Researcher: The target is the metallothiol transferase FosB from Staphylococcus epidermidis: MIKGINHITYSVSNIAKSIEFYRDILGADILVEGETSAYFNLGGIWLALNEEKNIPRSEIKYSYTHIAFTISDNDFEDWYIWLKENEVNILEGRDRDIRDKKSIYFTDLDGHKLELHTGSLEDRLSYYKEAKPHMNFYI

The starting nanobody, numbered sequentially, is: QLQLVESGGGLVQAGGSMRLSCAASRNIFLMELGWHRQAPGKQRELVAKIFARRAEYADSVKGRFTISRDNTKNTVYLQMNSLKVEDTAVYYCAARKFGKKEYYWGQGTQVTVSS

This is the structural model for those sequences.
């Protein structure tokens, strides 16, 4: 049986600058620091960074693939201002209903897509069961 | 609500150094943080403030004082070097949501610079 997410690993082009991003902008707790690697606790998830300087990275921007982290609704505007004033690359959001809850989509220094989201899966299912009855629901 | 507690003040000779600390009762990670001071008979004035990657200083302290933050400890610091008698004041830690006028204030810590 799969029991959960063990960790997430990102390949980064510059370990020192990426440590600054995750530690100082996202508030990750640094656990381990090496010359070309780092481990963090970010929101209870083990996040690993490994430096790889000489790989192509341009194709990352073409994918919707991302990791979403939970923030409280009360902190949403504060997070948005914080990311903006830290010159983070904030992405254009999608069209949203109020029941989609709120999200900030952005990238790290290497283009990995990240999301801060105020809703839960339960919130999404409640909305979709009412508004999108054409979908198949198994819960 | 949010409580701020300053420490590190006291008596120091002119030309000396001192570091003030301010501990917050809650996460201040996303806030604008600052230090203000009030000398006897004068109005409270901004000394330094920091938000995101930007720090700003009063002209009277530029090059001598440094504001910093440690987000993991919910703490803001003021490193004061080359202290002068005119730096004598009560120093207040301040926090606010960026762009808002209302501050949370600490109780203040006395800094006295003797000649």
């Amino acid at each position: 049986m799969i029991k959960g997410i063990n960790h997430i690993t990102y390949s980064v082009s510059n370990i020192a600058k990426s440590i600054e991003f995750y530690r100082d902008i996202l508030g990750a707790d640094i656990l381990v620091e090496g010359e070309t690697s780092a481990y963090f606790n970010l929101g209870g998830i083990w996040l690993a960074l490994n430096e790889e300087k000489n790989i192509p990275r341009s194709e990352i921007k073409y994918s919707y693939t991302h990791i979403a982290f939970t923030i409280s609704d009360n902190d949403f505007e504060d997070w948005y201002i914080w990311l903006k004033e830290n010159e983070v690359n904030i992405l254009e959001g999608r069209d949203r209903d109020i029941r989609d809850k709120k999200s900030i989509y952005f990238t790290d220094l290497d283009g990995h897509k990240l999301e801060l989201h105020t809703g839960s899966l339960e919130d999404r299912l409640s909305y979709y069961k009412e508004a999108k009855p054409h979908m198949n629901f198994y819960i | 609500q949010l409580q701020l507690v300053e420490s590190g003040g006291g008596l120091v000779q002119a030309g000396g150094s001192m570091r003030l600390s301010c501990a917050a009762s809650r996460n201040i990670f996303l806030m604008e943080l600052g230090w203000h001071r009030q000398a006897p008979g004068k109005q409270r004035e901004l000394v330094a403030k920091i938000f995101a990657r930007r720090a700003e200083y009063a002209d009277s302290v530029k090059g001598r004082f440094t504001i910093s933050r440690d987000n993991t400890k919910n703490t803001v610091y003021l490193q004061m070097n080359s202290l002068k008698v005119e730096d004598t004041a009560v120093y207040y830690c301040a926090a606010r949501k960026f762009g808002k006028k209302e501050y949370y204030w600490g109780q203040g810590t006395q800094v006295t610079v003797s000649s």

Modeller: Every structure here, and every gain, loss or tie, is computed rather than measured.

Researcher: If we swap in E56D, does the binder hold onto the target any differently?

Modeller: Yes, it is predicted to hold on slightly better, and becomes the incumbent, the design we build on. Neither acidic side chain makes lasting contact from this CDR2 position, so the contacts don't explain the gain.

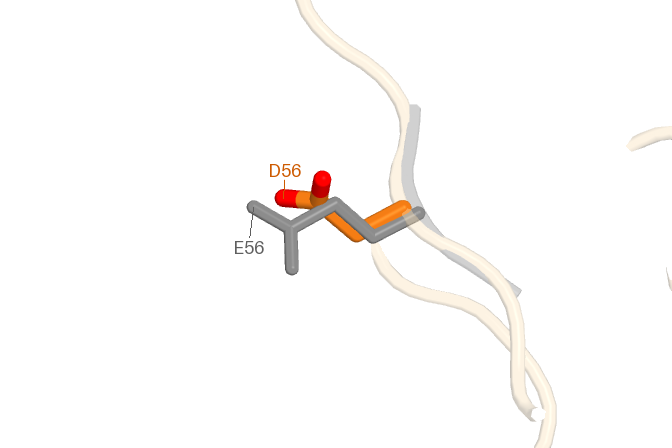
E56D, with the old side chain gray and the new orange; target residues, blue in other close-ups, are too distant to appear. Throughout, dashed lines are the polar contacts of just the one model drawn; a bond that most other predictions lack is treated as absent in the text.

Researcher: Would it bind better or worse after A52G?

Modeller: Neither, it is expected to be similar. The binder's Ala52 rests against target Glu85 and Asn86, whereas glycine only grazes target Trp82 and Asn86. A new backbone hydrogen bond from binder Arg53 to Asn86 may offset the lost packing.

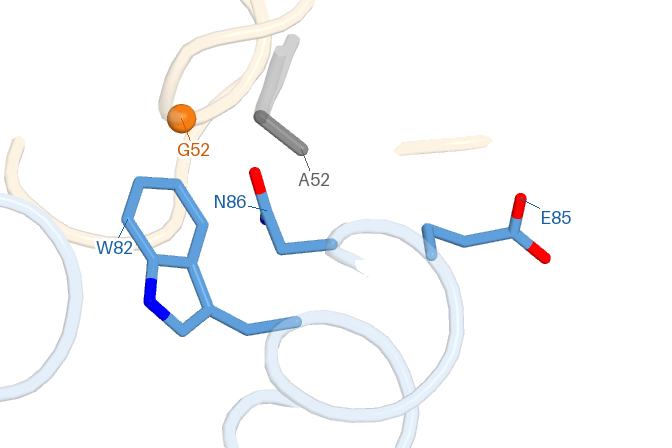
A52G beside target Trp82, Glu85 and Asn86.

Researcher: Up, down or flat: how does F51A/A52G/R53A/G99S affect binding?

Modeller: Flat, by prediction, so the incumbent stays. The binder gives up Phe51's packing against target Ile81, Trp82 and Glu85. Perhaps compensating, its Gly52 backbone and Ser99 hydrogen-bond to target Asn86 and Asp78 respectively, and its Arg54 pairs with target Glu87.

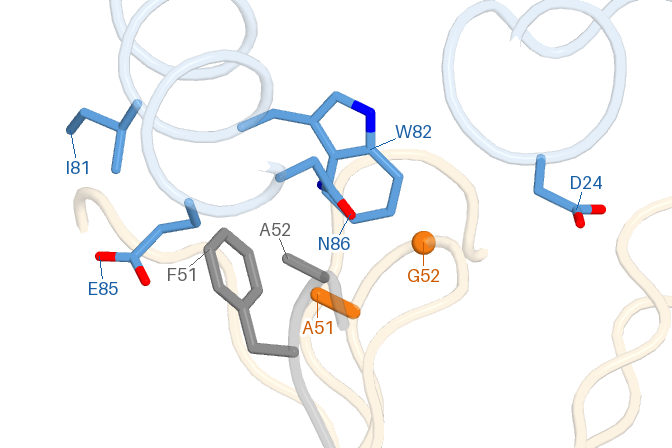
A52G and F51A near target Ile81, Trp82, Glu85 and Asn86.

Researcher: Is A52G/R53A/R54K worth pursuing?

Modeller: Yes, modelled binding is better, and it becomes the incumbent. Where binder Arg53 hardly reached the surface, Ala53 nestles against target Glu20 and Ile25, its backbone hydrogen-bonding to Asn86. Binder Lys54 bonds to the target's Glu85 backbone and forms a salt bridge with Glu87. Smaller side chains may let CDR2 sit closer, though no single swap can take the credit.

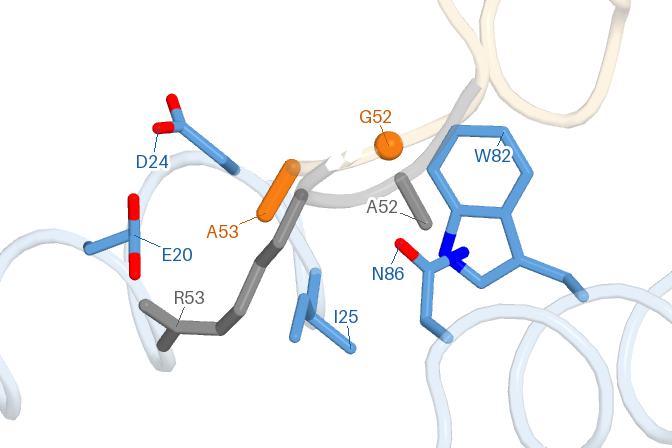
R53A and A52G near target Glu20, Ile25 and Asn86, with the old binder overlaid on the new pose.

Researcher: Consider M31E/A53H/K54H/F98E. Does it raise, lower or preserve binding?

Modeller: It lowers predicted binding sharply, leaving no reliable pose. Binder Phe98 had covered target Ile81 and Glu85, and Lys54 had paired with target Glu87. Losing both while adding two carboxylates plausibly suits this acidic surface poorly.

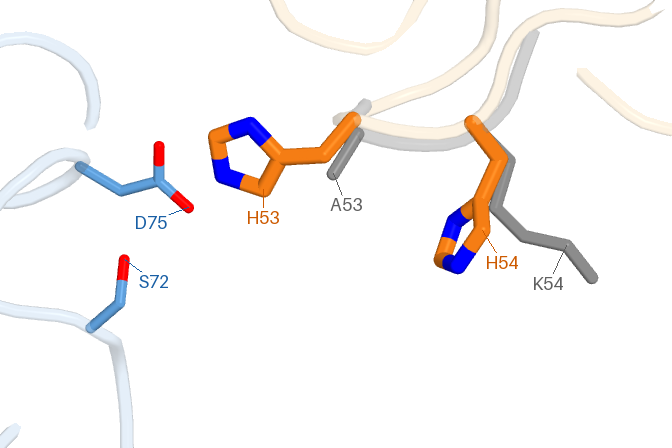
A53H and K54H with target Ser72 and Asp75, the old binder overlaid on the new pose.

Researcher: Does L30I/K54S/K97P change the binder's hold?

Modeller: Yes, its computed hold is far weaker, with no trustworthy placement. The binder loses two lysines that paired with target Glu87 and Asp78, and reshapes Leu30, which lay against target Asp78, Trp79 and Trp82. Proline might also distort CDR3.

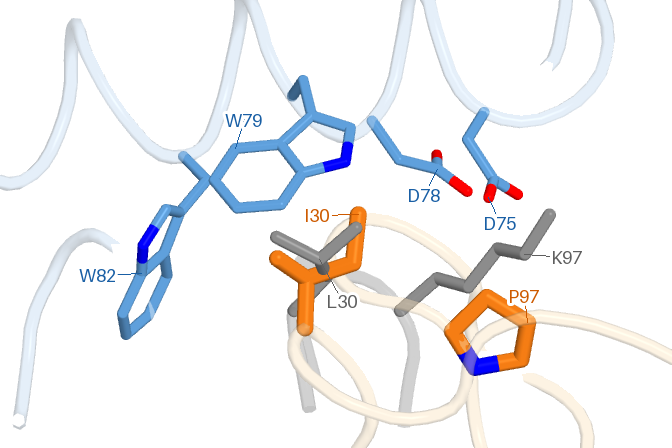
L30I and K97P with target Asp75, Asp78, Trp79 and Trp82.

Researcher: Better or worse after K97S alone?

Modeller: Worse, the prediction says. Binder Lys97 forms a salt bridge with target Asp78, while short, neutral serine finds no lasting partner. That suggests the charge pair helps here, although the binder's Phe51 backbone also loses its bond to target Asn86.

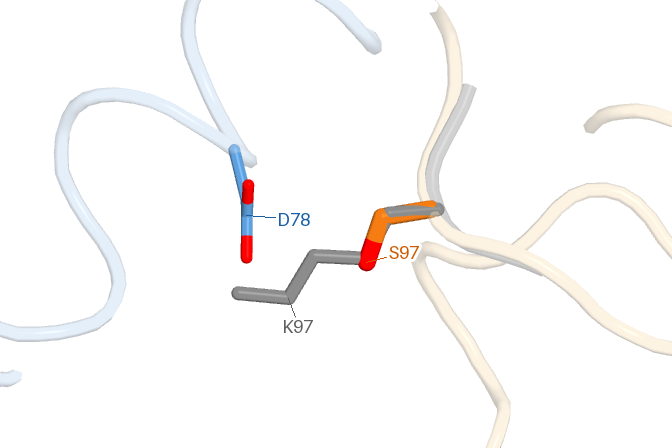
K97S beside target Asp78.

Researcher: Up, down or flat for F51A/A53R/R96Y/K97S?

Modeller: Down, as modelled. The salt bridge to target Asp78 disappears again, and binder Ala51 merely brushes target Trp82, where phenylalanine had packed. Binder Arg53 keeps contact with target Glu20 and Ile25, and position 96 stays unengaged, so the losses at 51 and 97 seem likelier causes.

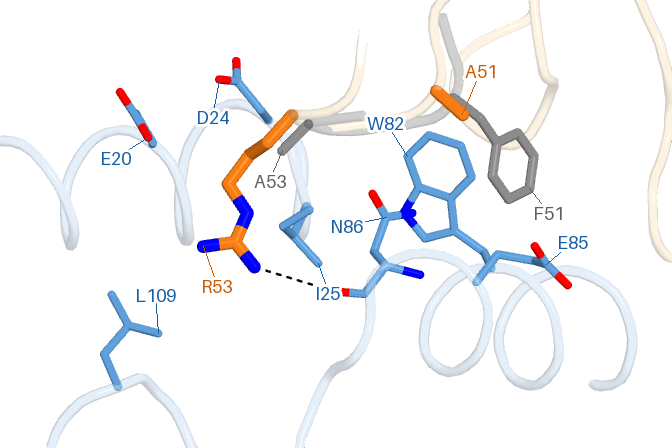
A53R and F51A near target Glu20, Ile25, Trp82 and Asn86.

Researcher: Is the F51A/A53R/A55I/R96Y variant worth pursuing?

Modeller: No, it is predicted to bind slightly worse. Binder Arg53 and Lys54 gain salt bridges to target Glu20 and Glu85, but Ala51 retains only the contact with target Trp82. Exposed charge pairs may not repay what is lost there.

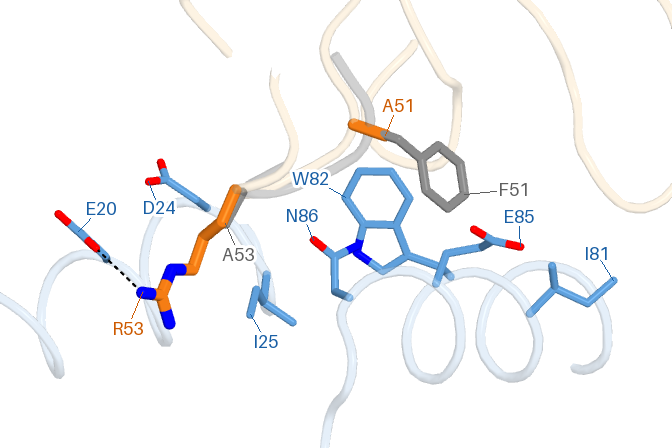
A53R and F51A near target Glu20, Trp82, Glu85 and Asn86.

Researcher: Consider M31N/F51A/A55I/G99S. What happens to binding?

Modeller: Predicted binding rises, making this the incumbent. Binder Ser99 adds a hydrogen bond to target Asp78 that glycine lacked. Ala51 still meets target Trp82, and binder Phe98 now joins it, perhaps using the vacated space. The binder's Asn31 only skims that ring and Ile55 makes no lasting contact. F51A and G99S appeared earlier without a gain, so the combination seems to matter.

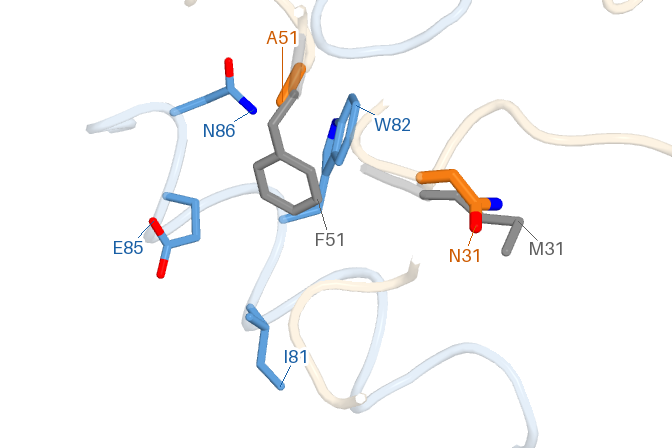
F51A and M31N near target Ile81, Trp82, Glu85 and Asn86.

Researcher: With E32R/L33M/R96Y/K97E, does it hold on any differently?

Modeller: Not really; the predicted hold is much the same. Binder Glu97 puts a like charge beside target Asp78 in place of a salt bridge. Possibly balancing that, binder Arg32 pairs with target Glu85, and the binder's Ser99 backbone bonds to Asp78.

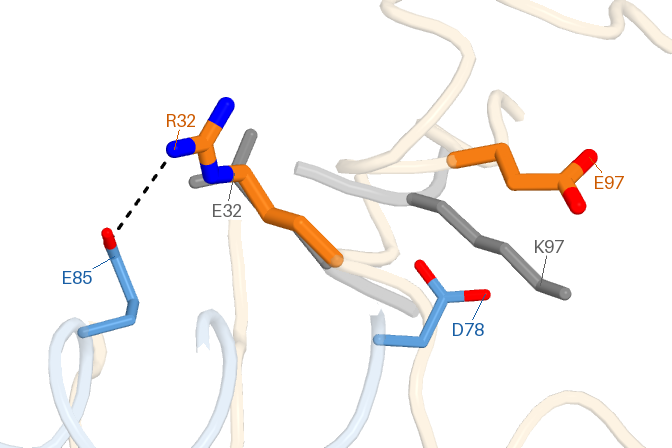
K97E and E32R beside target Asp78 and Glu85.

Researcher: Would it bind better or worse after N31K/A53R/R96Y?

Modeller: Neither, by prediction. Binder Arg53 keeps alanine's contacts and adds a hydrogen bond to the target's Asn86 backbone, but binder Phe29 slips off target Asp24 and Ile25. The other two swaps add no contacts of their own.

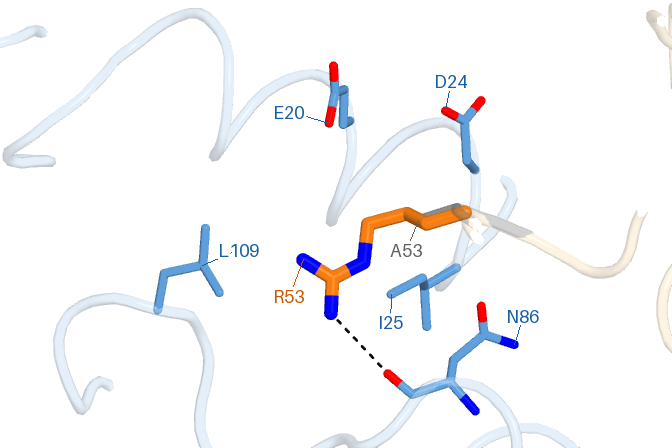
A53R near target Glu20, Asp24, Ile25 and Asn86.

Researcher: Up, down or flat with A51Y/A53I/S99V?

Modeller: Down, computationally. Binder Val99 touches target Ile81 but lacks serine's hydrogen bond to target Asp78. Binder Tyr51 reaches target Glu85, while Phe98 leaves target Trp82. Ile53 keeps alanine's partners, so the lost bond and ring contact may be responsible.

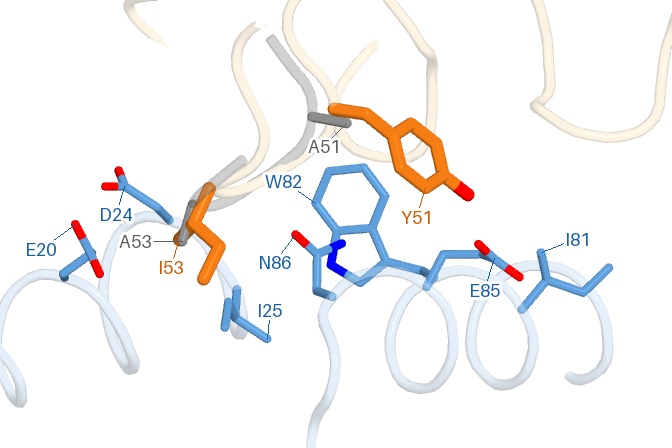
A53I and A51Y near target Glu20, Ile25, Trp82 and Glu85.

Researcher: Is E32R worth pursuing by itself?

Modeller: Not for binding, which is expected to be about unchanged. Binder Glu32 hardly touched target Trp82, and arginine has no stable partner this time. Framework Arg69 gains a salt bridge to target Asp24 without evident benefit.

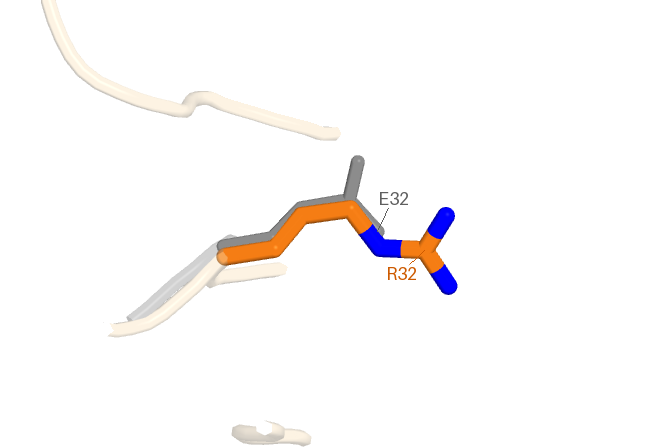
E32R, with no target residue close enough to show.

Researcher: Consider R96W. Does it raise, lower or preserve binding?

Modeller: It preserves predicted binding. Neither side chain engages the target, and small contact gains and losses elsewhere appear to cancel. The incumbent stays.

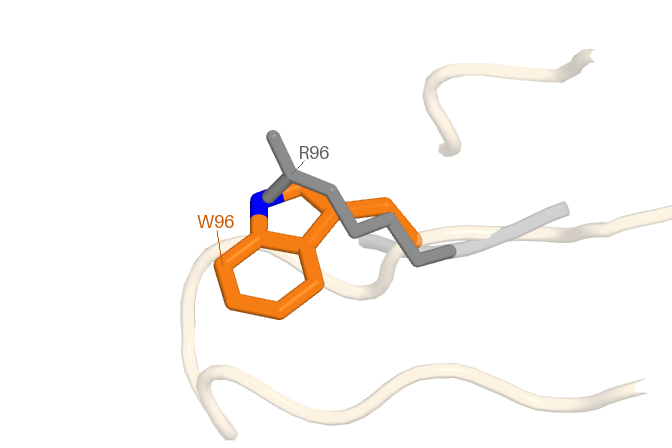
R96W, with no target residue in range.

Researcher: If we swap in F29S/G52V/F98M/S99Y, does the hold change?

Modeller: Yes, the modelled hold drops greatly, and no dependable pose emerges. Binder Phe29 had nestled among target Asp24, Ile25, Leu26, Gly27, Trp79 and Trp82, a space serine is unlikely to fill. The binder's Phe98 ring and Ser99 also go, so the blame can't be separated.

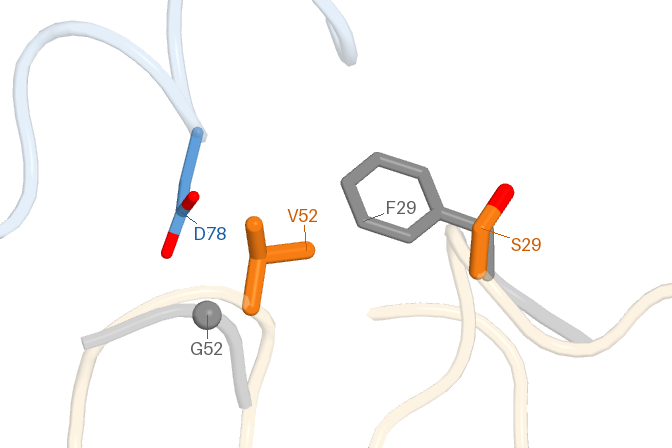
F29S and G52V with target Asp78, the old binder overlaid on the new pose.

Researcher: Better or worse after A51V?

Modeller: Worse, as predicted. Valine meets target Trp82 just as alanine does, but binder Phe98 loses that ring, and binder Leu30 and Lys97 stop packing against target Asp78. In this setting, the branched side chain may nudge its neighbours out of place.

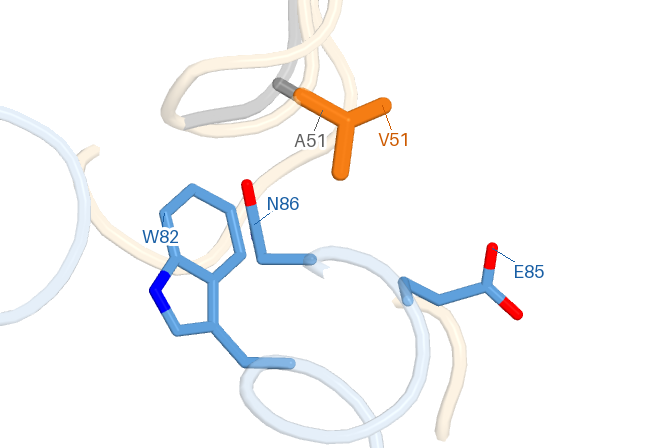
A51V beside target Trp82, Glu85 and Asn86.

Researcher: Up, down or flat for F29W/N31V/A51I/F98V?

Modeller: Flat, in the prediction. Binder Trp29 misses target Leu26 and Trp79, but Ile51 adds contact with target Glu85 and a backbone bond to Asn86. Binder Val98 still reaches target Trp82, so a larger residue at 51 may be tolerated when 98 shrinks.

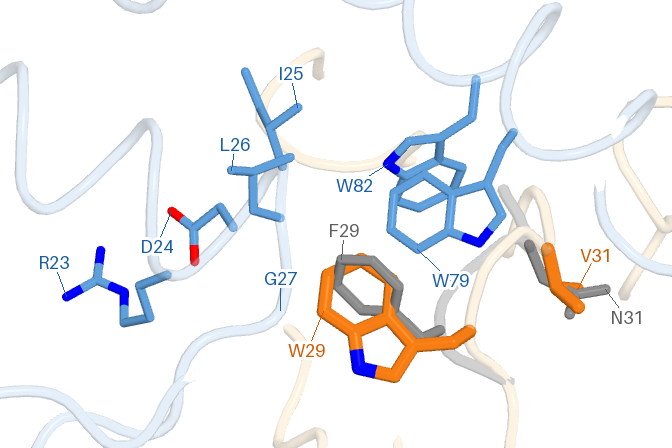
F29W and N31V near target Asp24, Ile25, Trp79 and Trp82.

Researcher: Is F29T/A53H/K54Y worth pursuing?

Modeller: No, predicted binding is far worse, and the pose is too uncertain to read. Threonine probably cannot replace binder Phe29's broad packing, and the other swaps may disturb CDR2's hydrogen bonds to target Glu85 and Asn86.

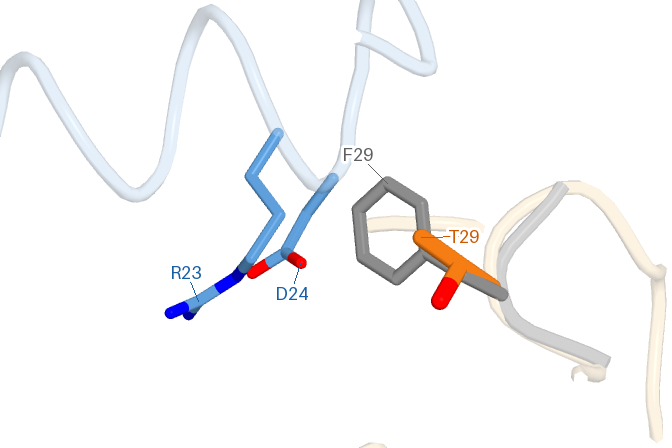
F29T with target Arg23 and Asp24, the old binder overlaid on the new pose.

Researcher: Which design comes out best overall?

Modeller: The one carrying M31N/F51A/A52G/R53A/R54K/A55I/E56D/G99S, predicted to bind far better than the start, with a confidently modelled interface: QLQLVESGGGLVQAGGSMRLSCAASRNIFLNELGWHRQAPGKQRELVAKIAGAKIDYADSVKGRFTISRDNTKNTVYLQMNSLKVEDTAVYYCAARKFSKKEYYWGQGTQVTVSS

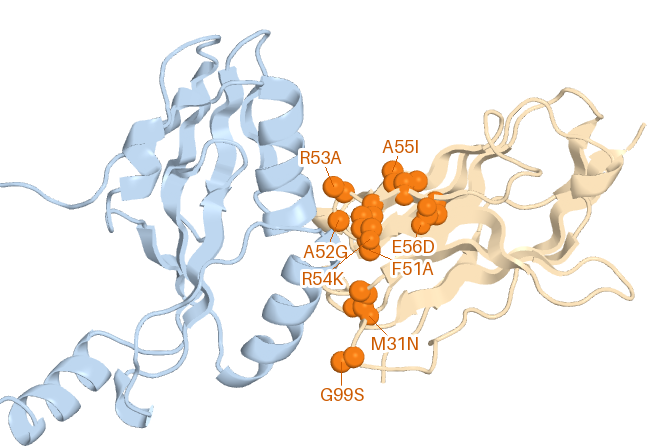
The final complex, with the target pale blue, the binder pale orange and side chains that differ from the start as orange spheres.

Researcher: What does this target want from a binder?

Modeller: The predictions favor hydrophobic cover around target Trp82, supplied by binder Phe29, Leu30, Ala51 and Phe98. An aromatic ring at 29 looks important, though it never changes alone. Alanine beats valine at 51, while isoleucine is tolerated in a variant with a smaller residue at 98.

Around that core, they favor a compact CDR2 with Gly52, Ala53 and Lys54, hydrogen-bonding to target Glu85 and Asn86, although arginine also fits at 53. Target Asp78 suits a positive charge at binder 97 and a small hydrogen-bond donor at 99, though other contacts can apparently offset losing that charge.

They argue against small polar residues at 29 and against trading interface residues for several acidic ones. Every variant replacing Lys54 also fares far worse, always alongside other swaps. Extra bulk at 96 or an added salt bridge at the rim brings no dependable predicted gain.